The target is a DUF4329 domain-containing protein from Dehalococcoides mccartyi. The site spans loops, a helix and a strand, where arginines and lysines lie among hydrophobic side chains.

Target sequence: MEREIGVLICKSHQGRLSAGPPAHGDRDSVKVPVKCPAGTDPVALWHTHPSGSLRLSSTDVQTGKDHQIPYICVSNGKKGSTRCYKIKRD

Starting antibody Fv: VH: QVQLVQSGAEVKKPGASVKVSCKASGYTFTKYDMHWVRQAPGQGLEWMGEILLQLEFINYNEKFKSRVTMTRDTSTSTVYMELSSLRSEDTAVYYCARSPLGGPFDLWGQGTTVTVSS VL: DIQMTQSPSSLSASVGDRVTITCRASQGIGKKLAWYQQKPGKAPKLLIYSASNLHTGVPSRFSGSGSGTDFTFTISSLQPEDIATYYCQQYLGDPLTFGQGTKLEIK

The predicted pose of the binder on its target:
Amino acid sequence: MEREIGVLICKSHQGRLSAGPPAHGDRDSVKVPVKCPAGTDPVALWHTHPSGSLRLSSTDVQTGKDHQIPYICVSNGKKGSTRCYKIKRD
Amino acid sequence: QVQLVQSGAEVKKPGASVKVSCKASGYTFTKYDMHWVRQAPGQGLEWMGEILLQLEFINYNEKFKSRVTMTRDTSTSTVYMELSSLRSEDTAVYYCARSPLGGPFDLWGQGTTVTVSS
Amino acid sequence: DIQMTQSPSSLSASVGDRVTITCRASQGIGKKLAWYQQKPGKAPKLLIYSASNLHTGVPSRFSGSGSGTDFTFTISSLQPEDIATYYCQQYLGDPLTFGQGTKLEIK
Repeated sequence: MEREIGVLICKSHQGRLSAGPPAHGDRDSVKVPVKCPAGTDPVALWHTHPSGSLRLSSTDVQTGKDHQIPYICVSNGKKGSTRCYKIKRD
Repeated sequence: QVQLVQSGAEVKKPGASVKVSCKASGYTFTKYDMHWVRQAPGQGLEWMGEILLQLEFINYNEKFKSRVTMTRDTSTSTVYMELSSLRSEDTAVYYCARSPLGGPFDLWGQGTTVTVSS
Repeated sequence: DIQMTQSPSSLSASVGDRVTITCRASQGIGKKLAWYQQKPGKAPKLLIYSASNLHTGVPSRFSGSGSGTDFTFTISSLQPEDIATYYCQQYLGDPLTFGQGTKLEIK
């Protein structure tokens, strides 16, 4: 059974991107720890949809809002297709 | 009285453009997404695209991507769909429809008839 | 694209009959399926979402079932006001797509 995989994407002051440790969820969700290495800030939550869909869910949006992360990115995992959505500030 | 109210019927010549408006009332406009769906006479429903009002994202059906533009005016709770380079095949009723993110179309406008004829 | 195929294209039934319409997706869509009713000259109306959940205010004679590729819509006891065209729609993948519709008439 394919499961969602999620990582937190972090950005240094100089603009370098890095990934935090991968988290493994269930078929429909994943909880990613929101913790970036020292000197970096969270910029995106990246995760896979085993269904192959690049469409965003309300759960995905809520996770980004709860952690004040500006982007949620969805991948179909195996083909490398990724779509990123900008989360509007309230 | 939650509703979507669309602009009135349009008659256009081939090659022209049409811009249809869809005004939301009775709910928080930016908490839902808006879709555009058309229906040619005697035909089924065809999804044209969506504007995710909670997000900075617009997603067009590839079939229409070169000719369609969707915009919003949050101050008037209104979404617009503009279709350019009209052809006779674009004669249809155009609907706006609301959805929660990732959800079904739970509220529809009354439809706007667009007729394209020489 | 995910193609949605409804069956039958049209049907005629008597008041009180059990009516069944099927919808098949060209690839798995989980339960991301809605059913709409459209009466002549009017906009479609949501009846069922997530394959089996009744939308608020929809009479209990309407029901839906299925998952993956095969879905069923049922009217348990047909009423005169159920004359309409019924559409299934997948909302898993882009582009969002509808079935071709099933026109239901009362004999």

All structures and binding outcomes here are computed predictions, and none has been measured. Numbering runs sequentially along each chain. Binder residues carry VH or VL, and unprefixed residues belong to the target. The site comprises S51, S53, R55, L56, S57, I87 and K88 in loops, helical S58, V61 and K65, and strand residues R83, Y85 and K86.

What happens with VH L55Y and VL L96Q, when the first leucine, in CDR-H2, rests against Y85 and I87 and the second, in CDR-L3, against R55? The variant greatly underperforms the starting design in silico and cannot be placed reliably on the target. Tyrosine may be too bulky, or glutamine a poor substitute for nonpolar packing.

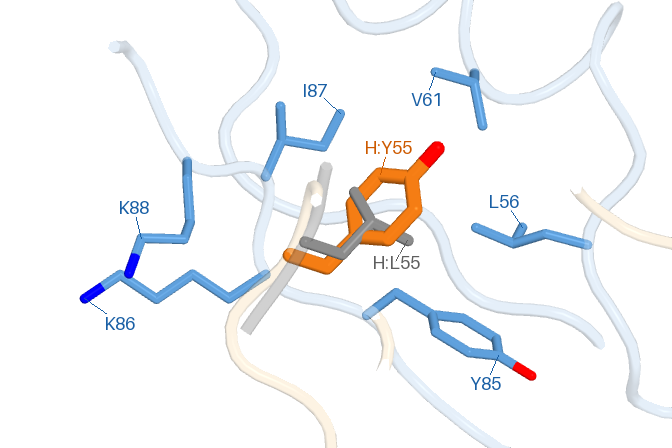
VH L55Y is shown with the old side chain gray, the new one orange, and target residues including V61, Y85 and I87 blue. In every panel, a dashed line is a polar contact in that particular model; the text counts only contacts that most of the models share.

How do VH L101P and VL L92N fare? The CDR-H3 leucine touches L56, S57, S58 and V61, while the CDR-L3 leucine meets S51 and S53, with a backbone hydrogen bond to the latter. The predicted effect is about neutral, so the starting design stays. Proline gains backbone bonding to S58 but loses packing against L56 and S57, and asparagine keeps only the S53 bond. Gains and losses may cancel.

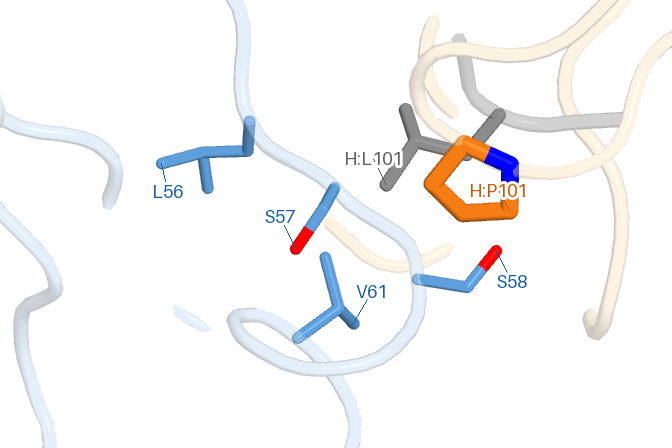
VH L101P is shown with target L56, S57, S58 and V61.

What if that same CDR-H3 leucine undergoes VH L101S, while VH L53W changes a CDR-H2 residue with no consistent contact? The predicted effect is strongly negative, with no dependable binding geometry. Serine may cover too little of the surface around V61, though the large tryptophan could also be responsible.

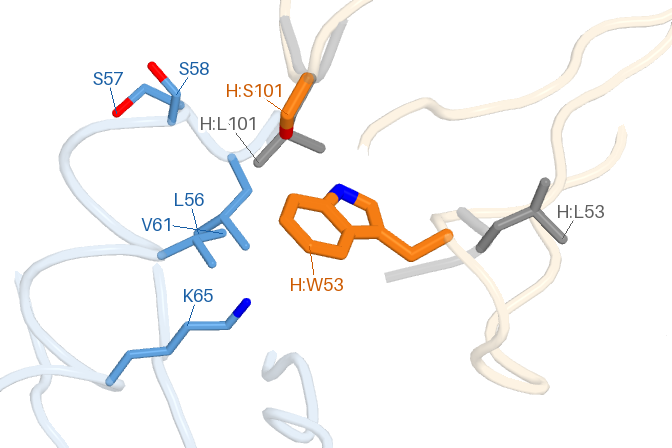
VH L101S and VH L53W are overlaid on the earlier pose, with target L56, S57, S58, V61 and K65.

In CDR-H2, VH Q54 hydrogen-bonds to K65, and VH F57 lies against R83 and Y85. What comes of VH Q54I with VH F57T? This variant underperforms by a wide margin in silico, and its placement is uncertain. Isoleucine cannot make glutamine's side-chain bond, and threonine lacks a broad aromatic face, so either loss could matter.

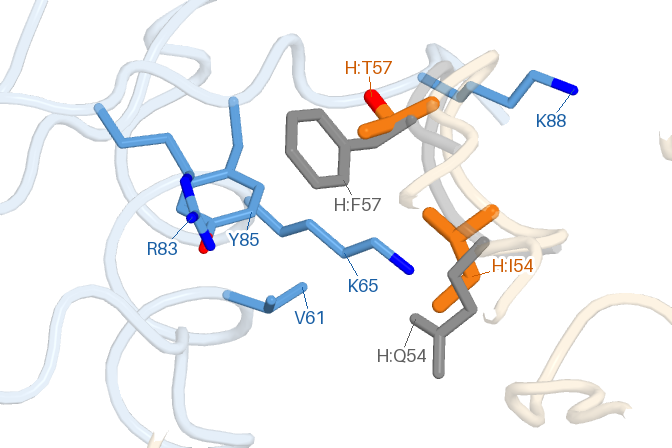
VH Q54I and VH F57T are overlaid on the earlier pose, with target V61, K65, R83, Y85 and K88.

What about VH E56D with VL L96W? The CDR-H2 glutamate lies along K86 and K88 and forms a salt bridge with K86, while the leucine touches R55. The pair underperforms in silico. Aspartate touches only K88, and although tryptophan still meets R55, packing is lost between VH L55 and I87 and between VL D94 and R55. The shorter acid probably lacks reach, and tryptophan may disturb its neighbors.

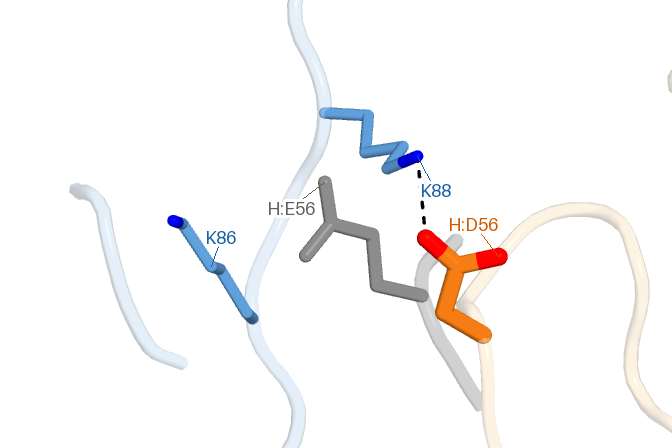
VH E56D appears beside target K86 and K88.

How does the design respond when VH E56Q neutralizes that partner of K86 and VH G102M replaces a CDR-H3 glycine that grazes L56? A large negative effect is predicted, and no trustworthy pose emerges. Lost charge attraction is one possible cause, and crowding by methionine is another.

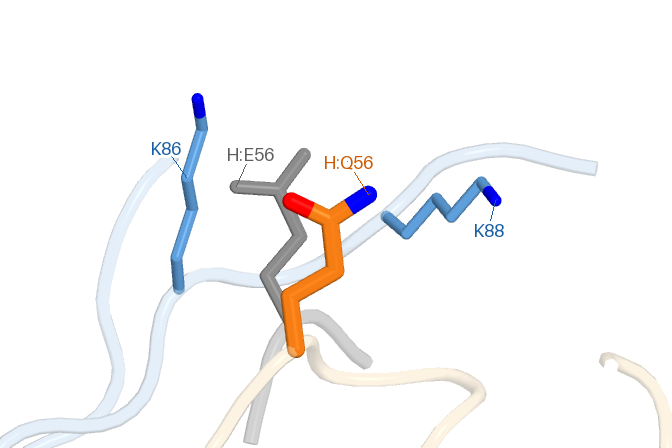
VH E56Q appears beside target K86 and K88.

What follows from VH L101G and VL L92I, at the leucines facing the L56 to V61 stretch and the S51 and S53 loop, respectively? In silico the variant underperforms severely, with no settled position on the target. Glycine removes side-chain packing and may loosen CDR-H3, while isoleucine's branching could distort CDR-L3.

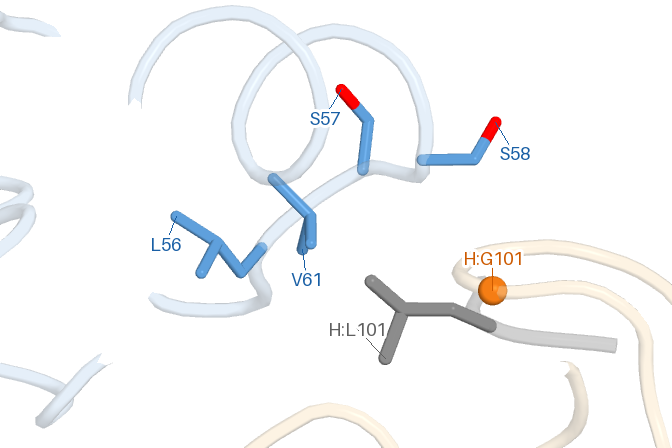
VH L101G is shown with target L56, S57, S58 and V61.

And if those same leucines, with the same contacts, undergo VH L101T and VL L92N? The variant outperforms the start in silico and becomes the best design so far. Threonine keeps contact with L56, S57 and V61 and adds a backbone hydrogen bond to S58, while asparagine retains the S53 bond. VH Q54 also settles against V61 and K65 and bonds to the K88 backbone. The proline variant differed only at VH position 101, so threonine accounts for the advantage over it, probably by combining packing with backbone bonding.

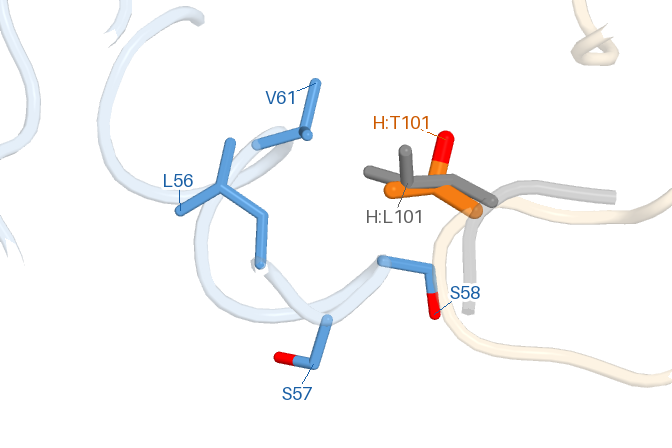
VH L101T is shown with target L56, S57, S58 and V61.

What do VL G30D and VL G93S do, given that the first glycine, in CDR-L1, has no regular partner and the second, in CDR-L3, only brushes R55? The prediction is essentially unchanged, and neither is kept. Aspartate sits near the like-charged D28, and serine remains marginal. The VH Q54 bond to K88 and VL D94 packing against R55 disappear, so the contacts do not readily explain the tie.

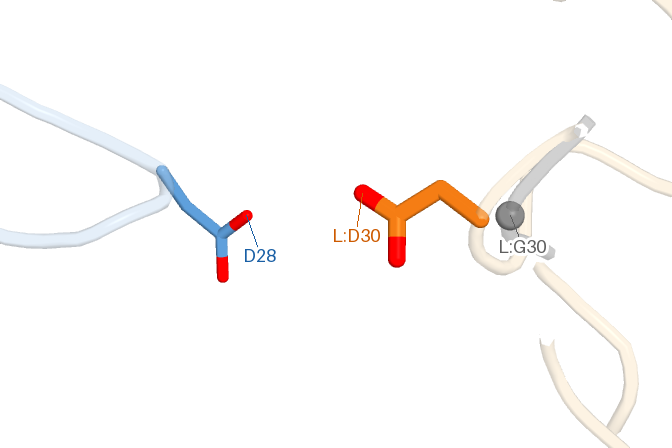
VL G30D is drawn with target D28.

What is the effect of VH H35D with VH Q54D? The CDR-H1 histidine skims R55, while the glutamine contacts V61, K65 and the K88 backbone. The predicted effect is negative. VH D54 forms a salt bridge with K65 but gives up the packing and backbone bond, and VH D35 finds no lasting partner. A new charge pair apparently does not repay those losses.

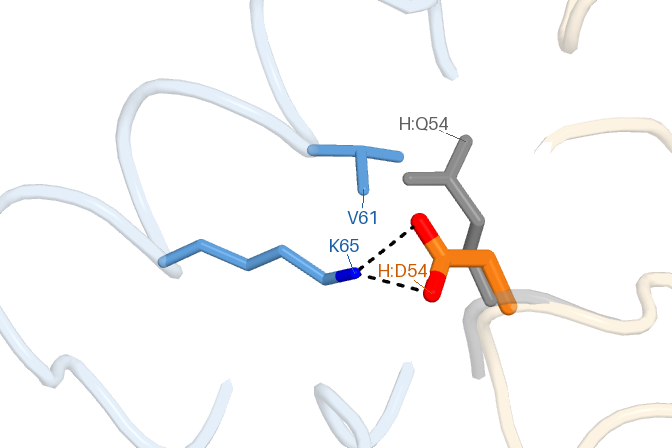
VH Q54D is drawn with target V61 and K65.

How about VH L53M and VH F57Y, where the leucine now lightly touches K88 and the phenylalanine rests on R83 and Y85? The predicted effect is positive, and both mutations are carried forward. Tyrosine preserves the ring packing and adds a hydrogen bond to R83, while methionine stays peripheral. Elsewhere VH L55 reaches L56, and framework VH R72 meets K88. The added hydroxyl is the likelier cause, though it is not tested alone.

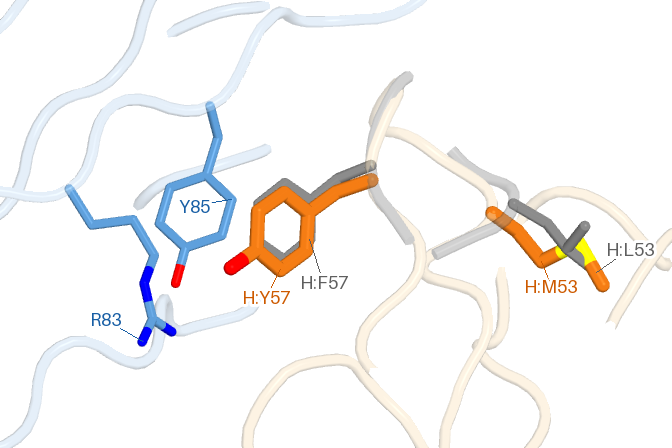
VH F57Y and VH L53M are shown with target R83 and Y85.

VH E56 now lies along K86 and K88 and pairs with the K86 backbone, while VH G102 still grazes L56. What results from VH E56Y with VH G102E? The variant heavily underperforms the best design so far in silico. Tyrosine keeps those contacts and adds I87, but the new glutamate makes only glancing contacts, and VH T101 loses its L56 packing and S58 bond. As in the methionine variant, a side chain at VH position 102 may displace CDR-H3.

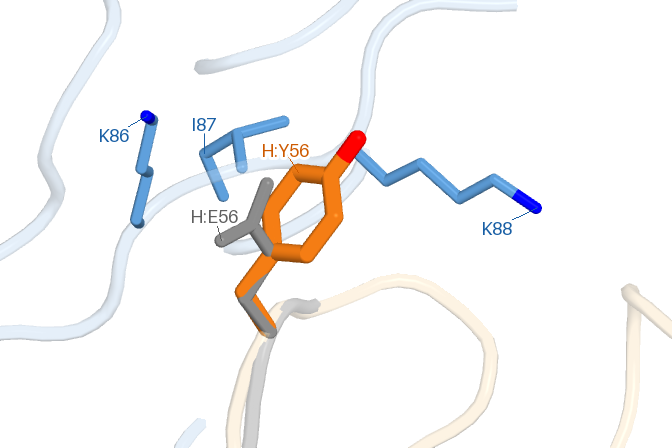
VH E56Y appears beside target K86, I87 and K88.

What if VH L55A trims a leucine touching L56, V61, Y85 and I87, while VL G30D again replaces the unengaged glycine? This pair outperforms in silico and becomes the best design so far. Alanine only skims the target, VL D30 rests against S51, and VH R72 stops packing against K88. Lost packing does not itself explain a gain, but the smaller residue may ease the fit of CDR-H2, or the S51 contact may help.

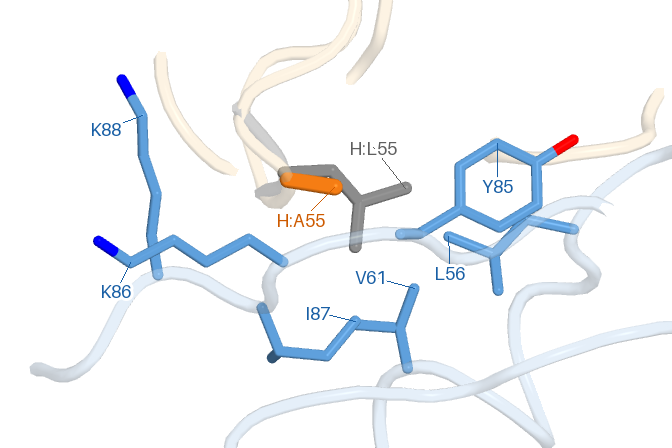
VH L55A is shown among target residues including L56, V61, Y85 and I87.

What happens when VH A55L replaces that lightly touching alanine and VH K31D reverses a CDR-H1 charge near K65? The predicted effect is negative, so both are dropped. Leucine regains its former contacts and VH R72 again presses on K88, but VH Q54 loses its packing against K65, and aspartate finds no stable partner. This fits a preference for alanine, although the charge reversal may contribute.

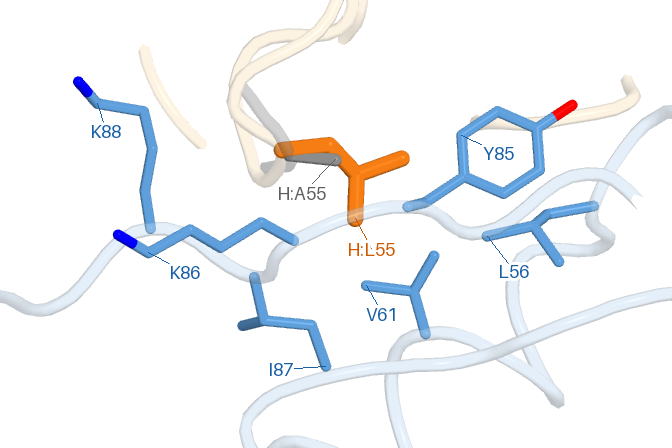
VH A55L is shown among target residues including L56, V61, Y85 and I87.

How do VH M53A and VH Q54I fare? Methionine scarcely reaches K88, while glutamine rests on V61 and K65 and hydrogen-bonds to K65 and the K88 backbone. The variant underperforms in silico. Alanine gains a backbone bond to K88, and isoleucine keeps everything except the K65 hydrogen bond. VL D30 and VL N92 also lose their contacts with S51, so the cost may lie in either region.

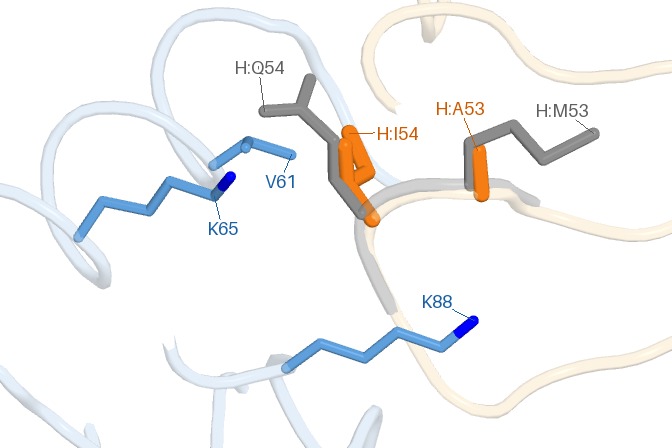
VH Q54I and VH M53A are drawn with target V61, K65 and K88.

What comes of VH N59Q and VL D94P, when the CDR-H2 asparagine brushes R55 and R83 and the CDR-L3 aspartate forms salt bridges with both? A negative effect is predicted. Proline merely lies against R55, and glutamine hardly reaches R83. New backbone bonds from VH T101 to S58 and VL Y91 to R55 seem too little to replace the salt bridges.

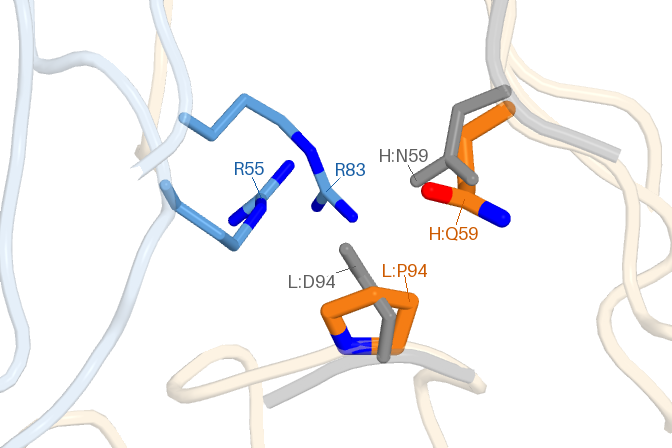
VL D94P and VH N59Q are drawn with target R55 and R83.

The best design overall carries VH L53M, VH L55A, VH F57Y, VH L101T, VL G30D and VL L92N. It far outperforms the start in silico, and its interface is predicted with moderate confidence.

Final sequence: VH: QVQLVQSGAEVKKPGASVKVSCKASGYTFTKYDMHWVRQAPGQGLEWMGEILMQAEYINYNEKFKSRVTMTRDTSTSTVYMELSSLRSEDTAVYYCARSPTGGPFDLWGQGTTVTVSS VL: DIQMTQSPSSLSASVGDRVTITCRASQGIDKKLAWYQQKPGKAPKLLIYSASNLHTGVPSRFSGSGSGTDFTFTISSLQPEDIATYYCQQYNGDPLTFGQGTKLEIK

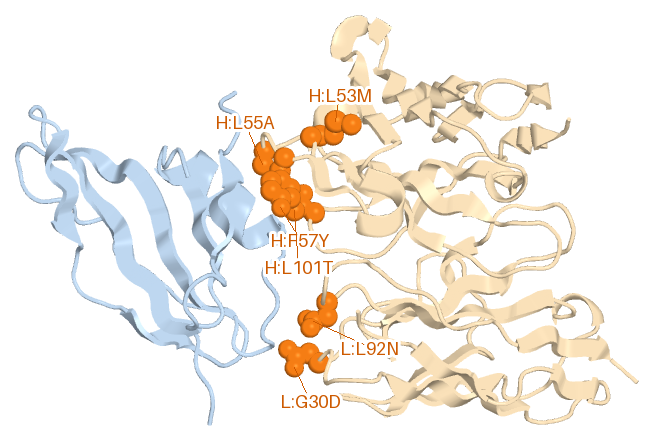
The whole final complex shows the target in pale blue, the binder in pale orange, and side chains that differ from the start as orange spheres.

The predictions favor a binder that combines well-placed acids, packing and backbone hydrogen bonds. VH E50 pairs with R55, and VL D94 with R55 and R83. In CDR-H2, the preferred arrangement has hydrophobic VH L52 against Y85, aromatic VH Y57 against Y85 and bonded to R83, polar VH Q54 at K65 and the K88 backbone, long VH E56 along K86, and a small VH A55 between them. In CDR-H3, compact VH T101 covers L56, S57 and V61 while bonding to S58. VL D30 and VL N92 engage the loop around S51, and nonpolar VL L96 supports R55.

The predictions disfavor variants with bulk at VH positions 55 or 102, glycine or serine at VH position 101, no ring at VH position 57, or replacements for VH Q54, VH E56, VL D94 or VL L96. Extra acid does not reliably help, despite the basic site. Because the mutations come in pairs, most of these single-position preferences remain inferences.